The target is the lysozyme inhibitor LprI N-terminal domain-containing protein from Microvirga.

Target sequence: MLAAGCLVASLIVGPSVEADEFDPLTVFEEARALNDQWQVCAASVIRGRLQANQTAEQLAEQAFERCRARQDSLNRFLVKRVGSQSAGNVIALLLEKYQSGLIAAIAELRTRE

Starting binder: QEEESEVSEILRVMRRNMRKTNFAELMEEVMEREIKEEVAKGESGAKVLKKKLLLYPFLHFFP

This is the structural model for those sequences.
Amino acid sequence: MLAAGCLVASLIVGPSVEADEFDPLTVFEEARALNDQWQVCAASVIRGRLQANQTAEQLAEQAFERCRARQDSLNRFLVKRVGSQSAGNVIALLLEKYQSGLIAAIAELRTRE
Amino acid sequence: QEEESEVSEILRVMRRNMRKTNFAELMEEVMEREIKEEVAKGESGAKVLKKKLLLYPFLHFFP
């Protein structure tokens, strides 16, 4: 790092340089960030609309429709790592789960004082 | 009270409600099916298993 001034070594030597692309920890952390962004987007669409004259199901469907770009970002990442078929299966399962969870969350929050 | 507080609360309740889903069983079924298909195509079982093991951490994301 210091000797010739030409060695620029970060604390981490890039995994793509020395490690294979299938390092599970790296894949997990990147997917988690993209997944969090997707969930945050959906919750953000609901902001200020909990008391709207729409069903919880209608609101949740709208939220995930509005957040398709975030879903696509996670999908593209997964396609690179595990292939199109596996990525599609994971995304479909996650979407079903997330929509159900958001529907339940809207219904629950509507009943609070 | 603020907009960020509302988003955080919605997200927190959404994530809590998702913890009751039997997601791991669904993914095991999908992986078994995909492994059978790829073995039938002649792909290496070790390569297929490594690919599926990369999926398990994602499917335990229950924020």

Every structure and binding outcome here comes from computation, not from experiment.

## Mutant 1: F58Y/F61R

F58Y/F61R likely leaves complex formation unaffected, so the starting binder remains the template, the design we edit next. Both swaps sit in binder helix 3. F58 lies against target V27, A31, F77 and L78, whereas the more polar tyrosine meets target P24. Arginine gives up F61's contacts with target F28 and R32. New contacts elsewhere, including a salt bridge from binder E29 to target K97, may compensate.

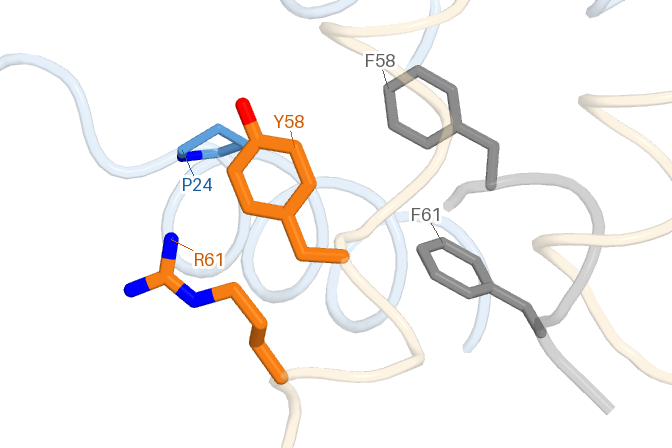
F58Y/F61R near target P24, with old side chains gray, new ones orange and target residues blue. Only one of the repeated predictions is pictured each time, with dashes for its possible hydrogen bonds; the discussion ignores those that don't recur across predictions.

## Mutant 2: L55M/F58M

The binder bearing L55M/F58M is predicted to perform like the template, which stays. In helix 3, M55 touches target V82 just as leucine does, while M58 keeps only target L78 from the ring's partners. Flexible, nonpolar methionine appears to be an adequate substitute on this greasy surface.

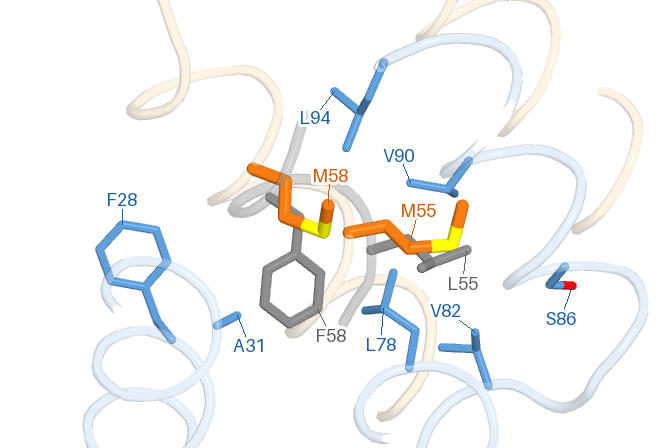
L55M/F58M among target F28, A31, L78 and V82.

## Mutant 3: E6I/V13P

E6I/V13P weakens predicted binding and is dropped. In the template's helix 1, E6 rests against target R47 and hydrogen-bonds to the backbone of target G48, while V13 contacts target A105, E108 and L109. The mutant cannot be placed reliably, so its contacts are unknown. Isoleucine cannot make that hydrogen bond, and proline tends to break helices; either could contribute.

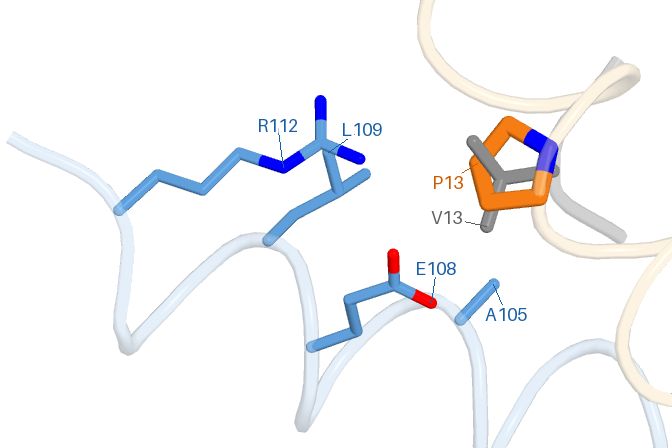
V13P beside target A105, E108, L109 and R112.

## Mutant 4: E6L/F61M

For E6L/F61M, the computed verdict is inconsequential, and we keep the template. L6 still leans on target R47, though without the hydrogen bond to target G48. M61 retains target R32 but leaves target F28. Position 6 apparently tolerates a nonpolar side chain, which makes proline the likelier culprit in the previous mutant.

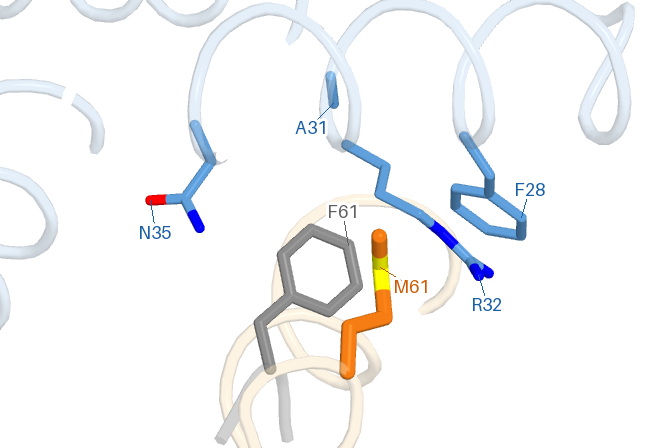
F61M near target F28, A31, R32 and N35.

## Mutant 5: L54M/F58Y

After L54M/F58Y, the binder is expected to bind as before, and neither swap is kept. Position 54, in helix 3, trades target F22 for target V82, one hydrophobic partner for another. Y58 only grazes target V27 and R81. Losing F58's snug fit at no evident cost suggests that this ring is dispensable.

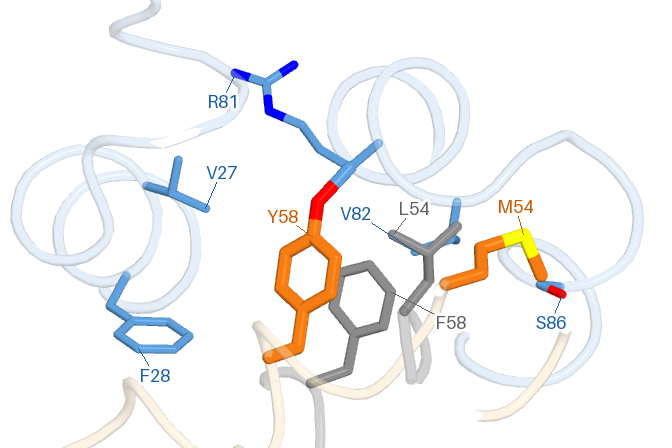
L54M/F58Y near target V27, F28, R81 and V82.

## Mutant 6: I10R/V13E

By prediction, the I10R/V13E variant should bind far less tightly than the template, and it is discarded. Binder I10 normally nestles against target A43, I46 and L109, with V13 alongside on the same face of helix 1. No dependable bound arrangement emerges for the mutant. Burying charges on this largely nonpolar patch is probably costly, and E13 would also approach the like charge of target E108.

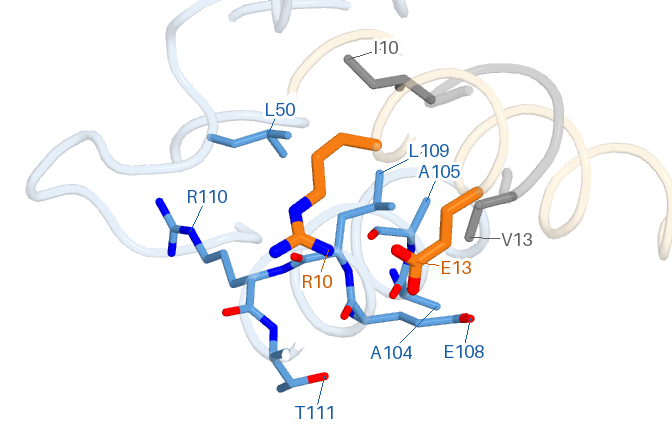
I10R/V13E laid onto the template's pose, near target A105, E108 and L109.

## Mutant 7: L11I/F58P

L11I/F58P likely makes no difference to complex formation, so the template stands. In helix 1, position 11 shifts from target Q39 to target V40 and A43, which suit a branched aliphatic side chain. P58 abandons the ring's partners and touches target F28. Proline may be tolerable here because it falls near the end of helix 3.

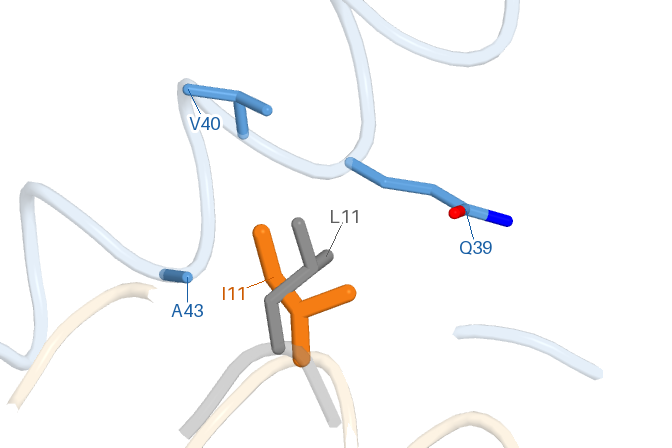
L11I beside target Q39, V40 and A43.

## Mutant 8: F23M/L55M

The binder bearing F23M/L55M matches the template in prediction and is not adopted. F23, in the loop after helix 1, lies across target L93, L94 and K97. Methionine keeps the latter two, and M55 again meets target V82. Both sites stay hydrophobic, which plausibly explains the tolerance.

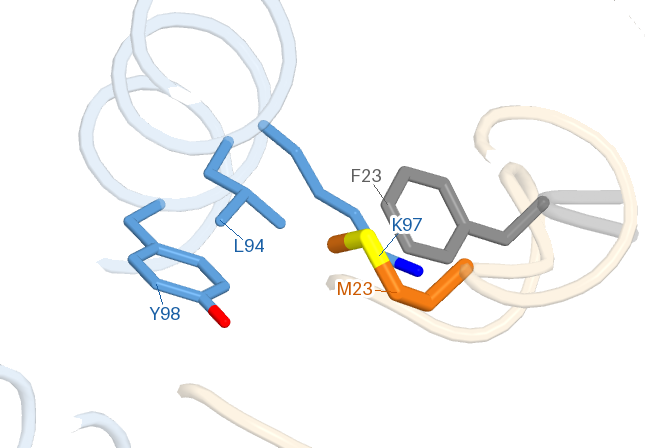
F23M near target L94, K97 and Y98.

## Mutant 9: V7N/F58W

V7N/F58W is predicted to weaken binding, and we set it aside. In helix 1, V7 fits against target A43, S44 and R47; asparagine offers only a hydrogen bond to R47, and binder E6 loses its bond to target G48. W58 spreads over target P24, V27, F28 and V82. Since position 58 has been permissive, suspicion falls on the lost valine packing, although tryptophan's bulk cannot be excluded.

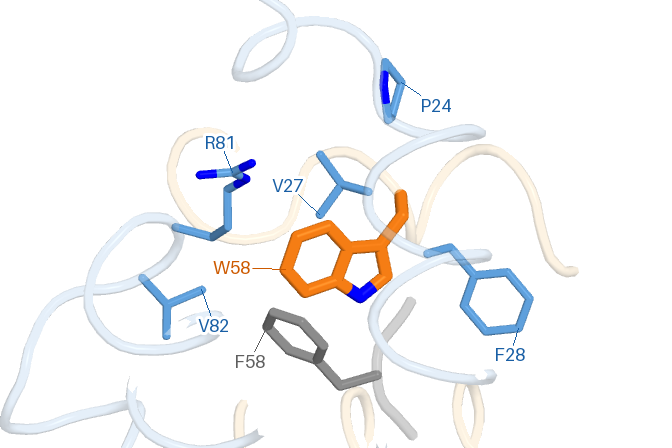
F58W among target P24, V27, F28 and V82.

## Mutant 10: T21Q/F58M

The modelled verdict on T21Q/F58M is beneficial, and this becomes the template. Loop residue T21 has no stable partner, but the longer glutamine reaches target S100 and hydrogen-bonds to it. M58 sits against target A31 and L78. The binder's tail also engages: F62 meets target A31 and R32, and the P63 backbone bonds to target Q39. F58M brought no gain alongside L55M, which hints at Q21 without isolating it.

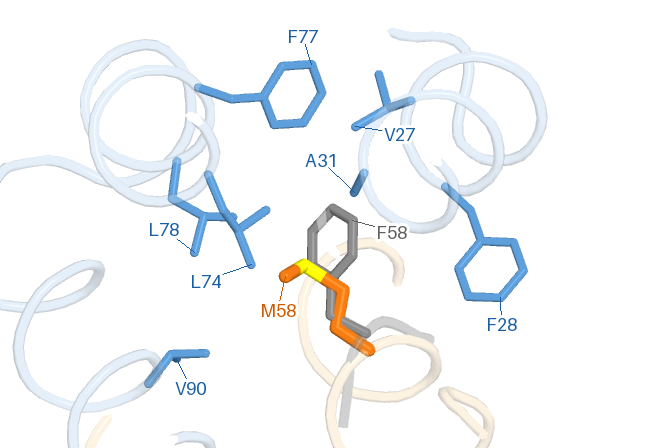
F58M among target V27, A31, F77 and L78.

## Mutant 11: E6S/M14A

After E6S/M14A, the binder is predicted to bind much more loosely, so both swaps are rejected. S6 hardly reaches target R47. M14, in helix 1, fills the space between target Q39, Y98, G101 and L102, whereas alanine touches only the last two. The binder shifts, breaking the R15 salt bridge to target D36 and the N17 hydrogen bond to target E108. An underfilled pocket is a plausible cause, though shortening position 6 may add to it.

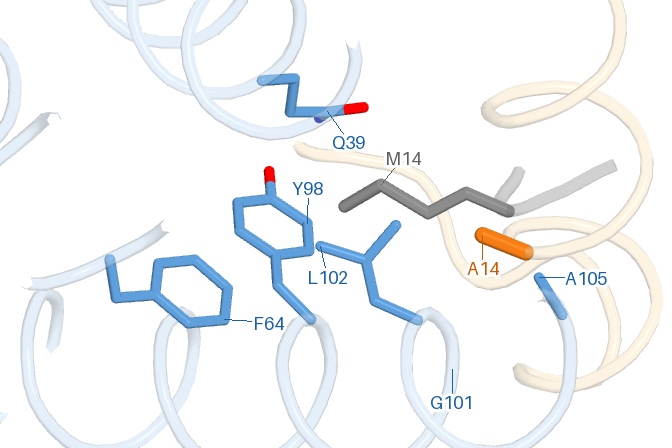
M14A amid target Q39, Y98, G101 and L102.

## Mutant 12: L11F/Q21R

As modelled, the L11F/Q21R variant should bind less tightly than the template, which we retain. F11 keeps target Q39 and adds target V40, but the binder's P63 loses its backbone bond to Q39. R21 merely brushes target S100, without glutamine's hydrogen bond. The lost bonds may outweigh the extra packing, though we cannot apportion the cost between the swaps.

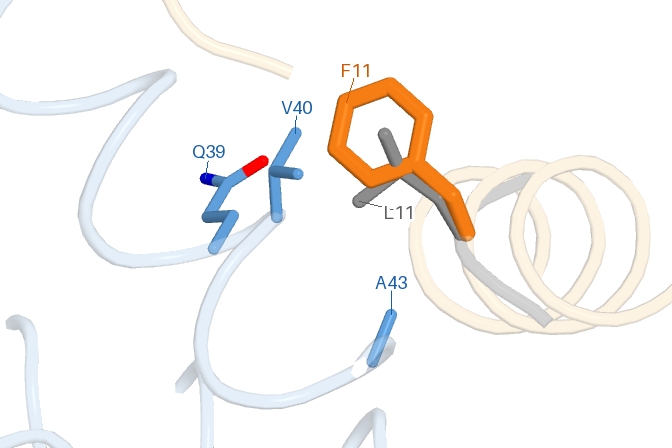
L11F beside target Q39, V40 and A43.

## Mutant 13: Y56K

Y56K likely disfavors complex formation and is not kept. Neither tyrosine nor lysine at this helix 3 position makes lasting contact with the target, so direct contacts do not explain the result. Farther away, binder Q21 lets go of target S100 and binder M18 of target K97, while binder F23 picks up target A31 and N35. Perhaps the tyrosine helps hold the binder's own shape.

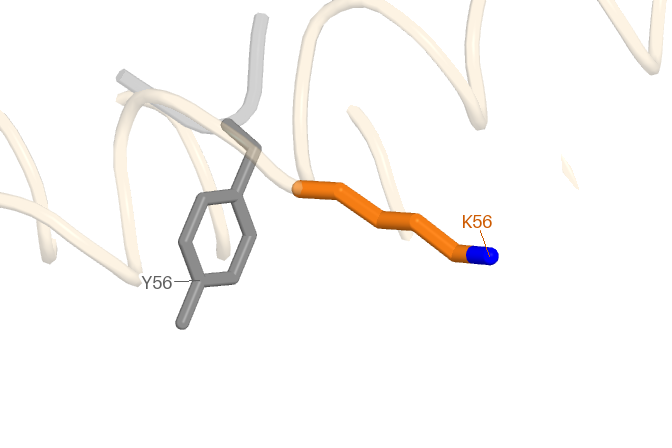
Y56K, with no target residue close enough to be drawn.

## Mutant 14: M27A

The binder bearing M27A is expected to do about as well as the template, which stays. In helix 2, M27 lies against target L93 and K97, while alanine scarcely reaches L93. This methionine seems to contribute little: a residue can touch the target without being an anchor.

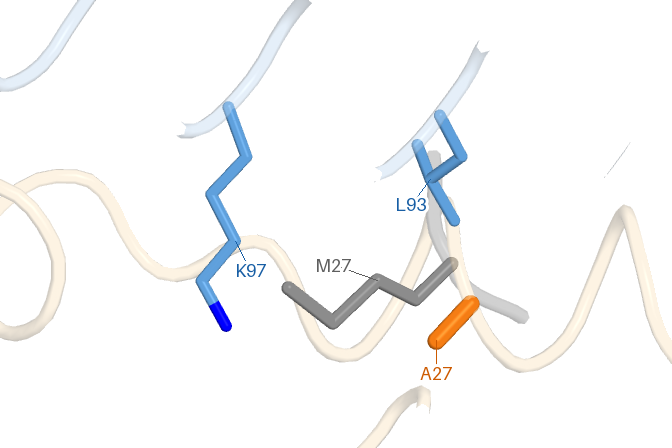
M27A near target L93 and K97.

## Mutant 15: E2I/L26K

E2I/L26K strengthens predicted binding, and both swaps enter the template. Position 2, at the start of helix 1, has no persistent target contact before or after. In helix 2, K26 preserves leucine's contact with target L93 and adds a salt bridge to target E96. Lysine suits such a boundary, with a nonpolar stem for the leucine and a charged tip for the acid. That is the visible explanation, although E2I could act indirectly.

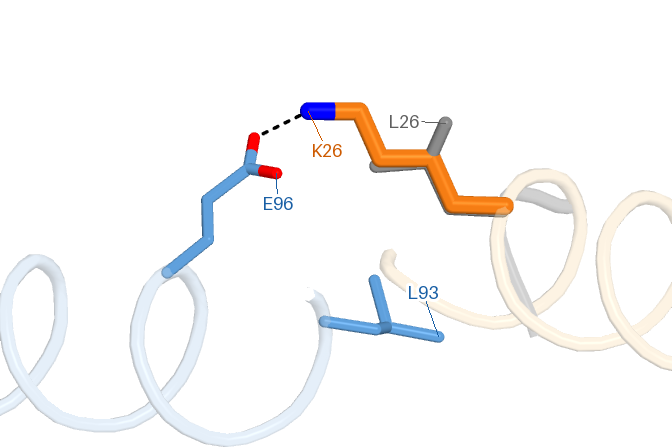
L26K beside target L93 and E96.

## Mutant 16: F23R

For F23R, the computed verdict is strongly detrimental, and the template is unchanged. Here the loop's F23 covers target L93, E96 and K97. Arginine forms a salt bridge with E96 and still touches K97, but leaves L93, and binder K26 loses its packing against E96. Given that methionine was tolerated, the site seems to need nonpolar bulk that a salt bridge cannot replace.

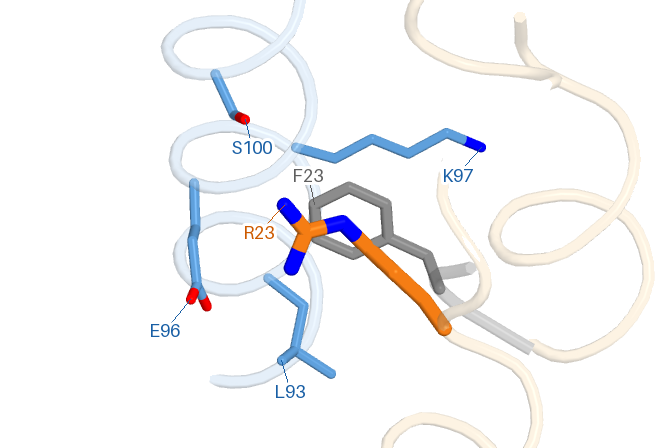
F23R among target L93, E96, K97 and S100.

## Mutant 17: P57L

After P57L, the binder is predicted to bind more tightly, giving us a new template. Both residues touch target F28, but their neighbors in helix 3 rearrange. Binder L54 moves from target V82 to F28, binder K50 reaches target P24, and binder K51 hydrogen-bonds to the V82 backbone. Binder L55 and M58 give up some packing. Leucine restores a backbone NH and favors helix, so it may seat this segment better.

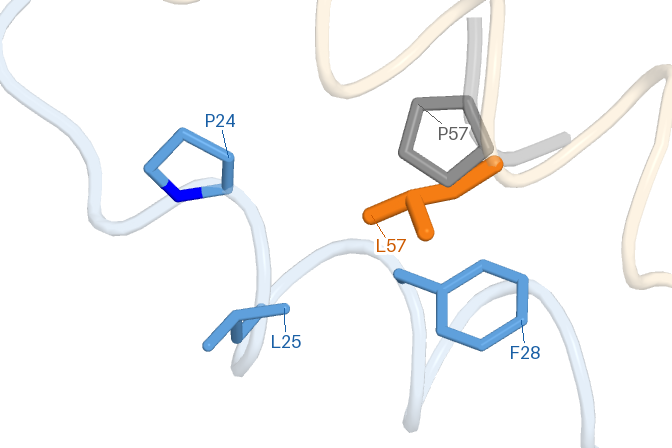
P57L near target P24, L25 and F28.

## Mutant 18: R15Q/E34M

The R15Q/E34M variant is expected to bind more tightly than the template, and both swaps are kept. In helix 1, Q15 maintains the hydrogen bond to target Q39 but forfeits the salt bridge to target D36. In helix 2, M34 rests on target S86, without glutamate's hydrogen bonds to S86 and N89. Meanwhile binder V30 gains target N89 and V90, and binder E37 gains target Q85. Closer helix 2 packing may repay the lost polar bonds, but neither swap is tested alone.

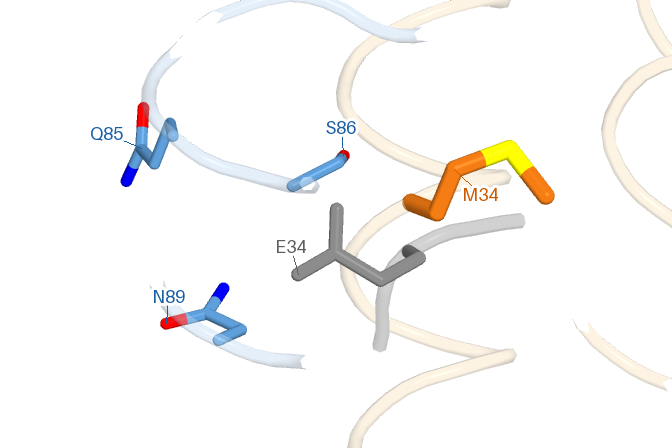
E34M near target Q85, S86 and N89.

## What the target wants

The best design carries E2I/R15Q/T21Q/L26K/E34M/P57L/F58M. It is predicted to bind far better than the starting binder, with a confidently modelled interface.

Final binder: QIEESEVSEILRVMQRNMRKQNFAEKMEEVMERMIKEEVAKGESGAKVLKKKLLLYLMLHFFP

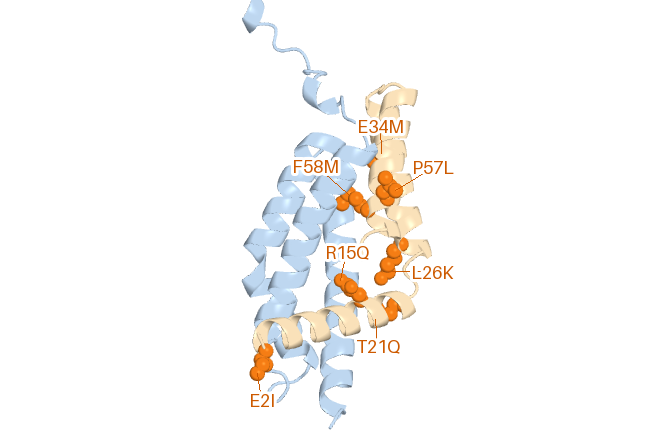
The final complex, with the target pale blue, the binder pale orange and changed side chains as orange spheres.

The predictions favor a nonpolar face on binder helix 1: V7, I10 and V13 against the target surface running from A43 and I46 to A105 and L109, and a long side chain like M14 beside target Y98 and L102. This evidence comes from paired swaps, so it supports the face more firmly than any single position. Around its edge, binder E3, E9 and R16 pair with target R47, R112 and E108, respectively.

In the loop and helix 2, the favored pattern is glutamine at 21 for target S100, hydrophobic bulk at 23 beside target L93 and K97, and lysine at 26 for target E96. Glutamine at 15 and methionine at 34 are favored as a pair. Helix 3 does best with leucine at 57, helping present nonpolar side chains to target F22, F28 and V82, while positions 27, 58 and 61 appear forgiving.

The predictions argue against charge, proline or truncation in the nonpolar face of helix 1, against arginine at 23, and against replacing Y56 with lysine, even though it lies outside the interface. Charge is best placed at the rim, where it can find a partner without displacing hydrophobic contact.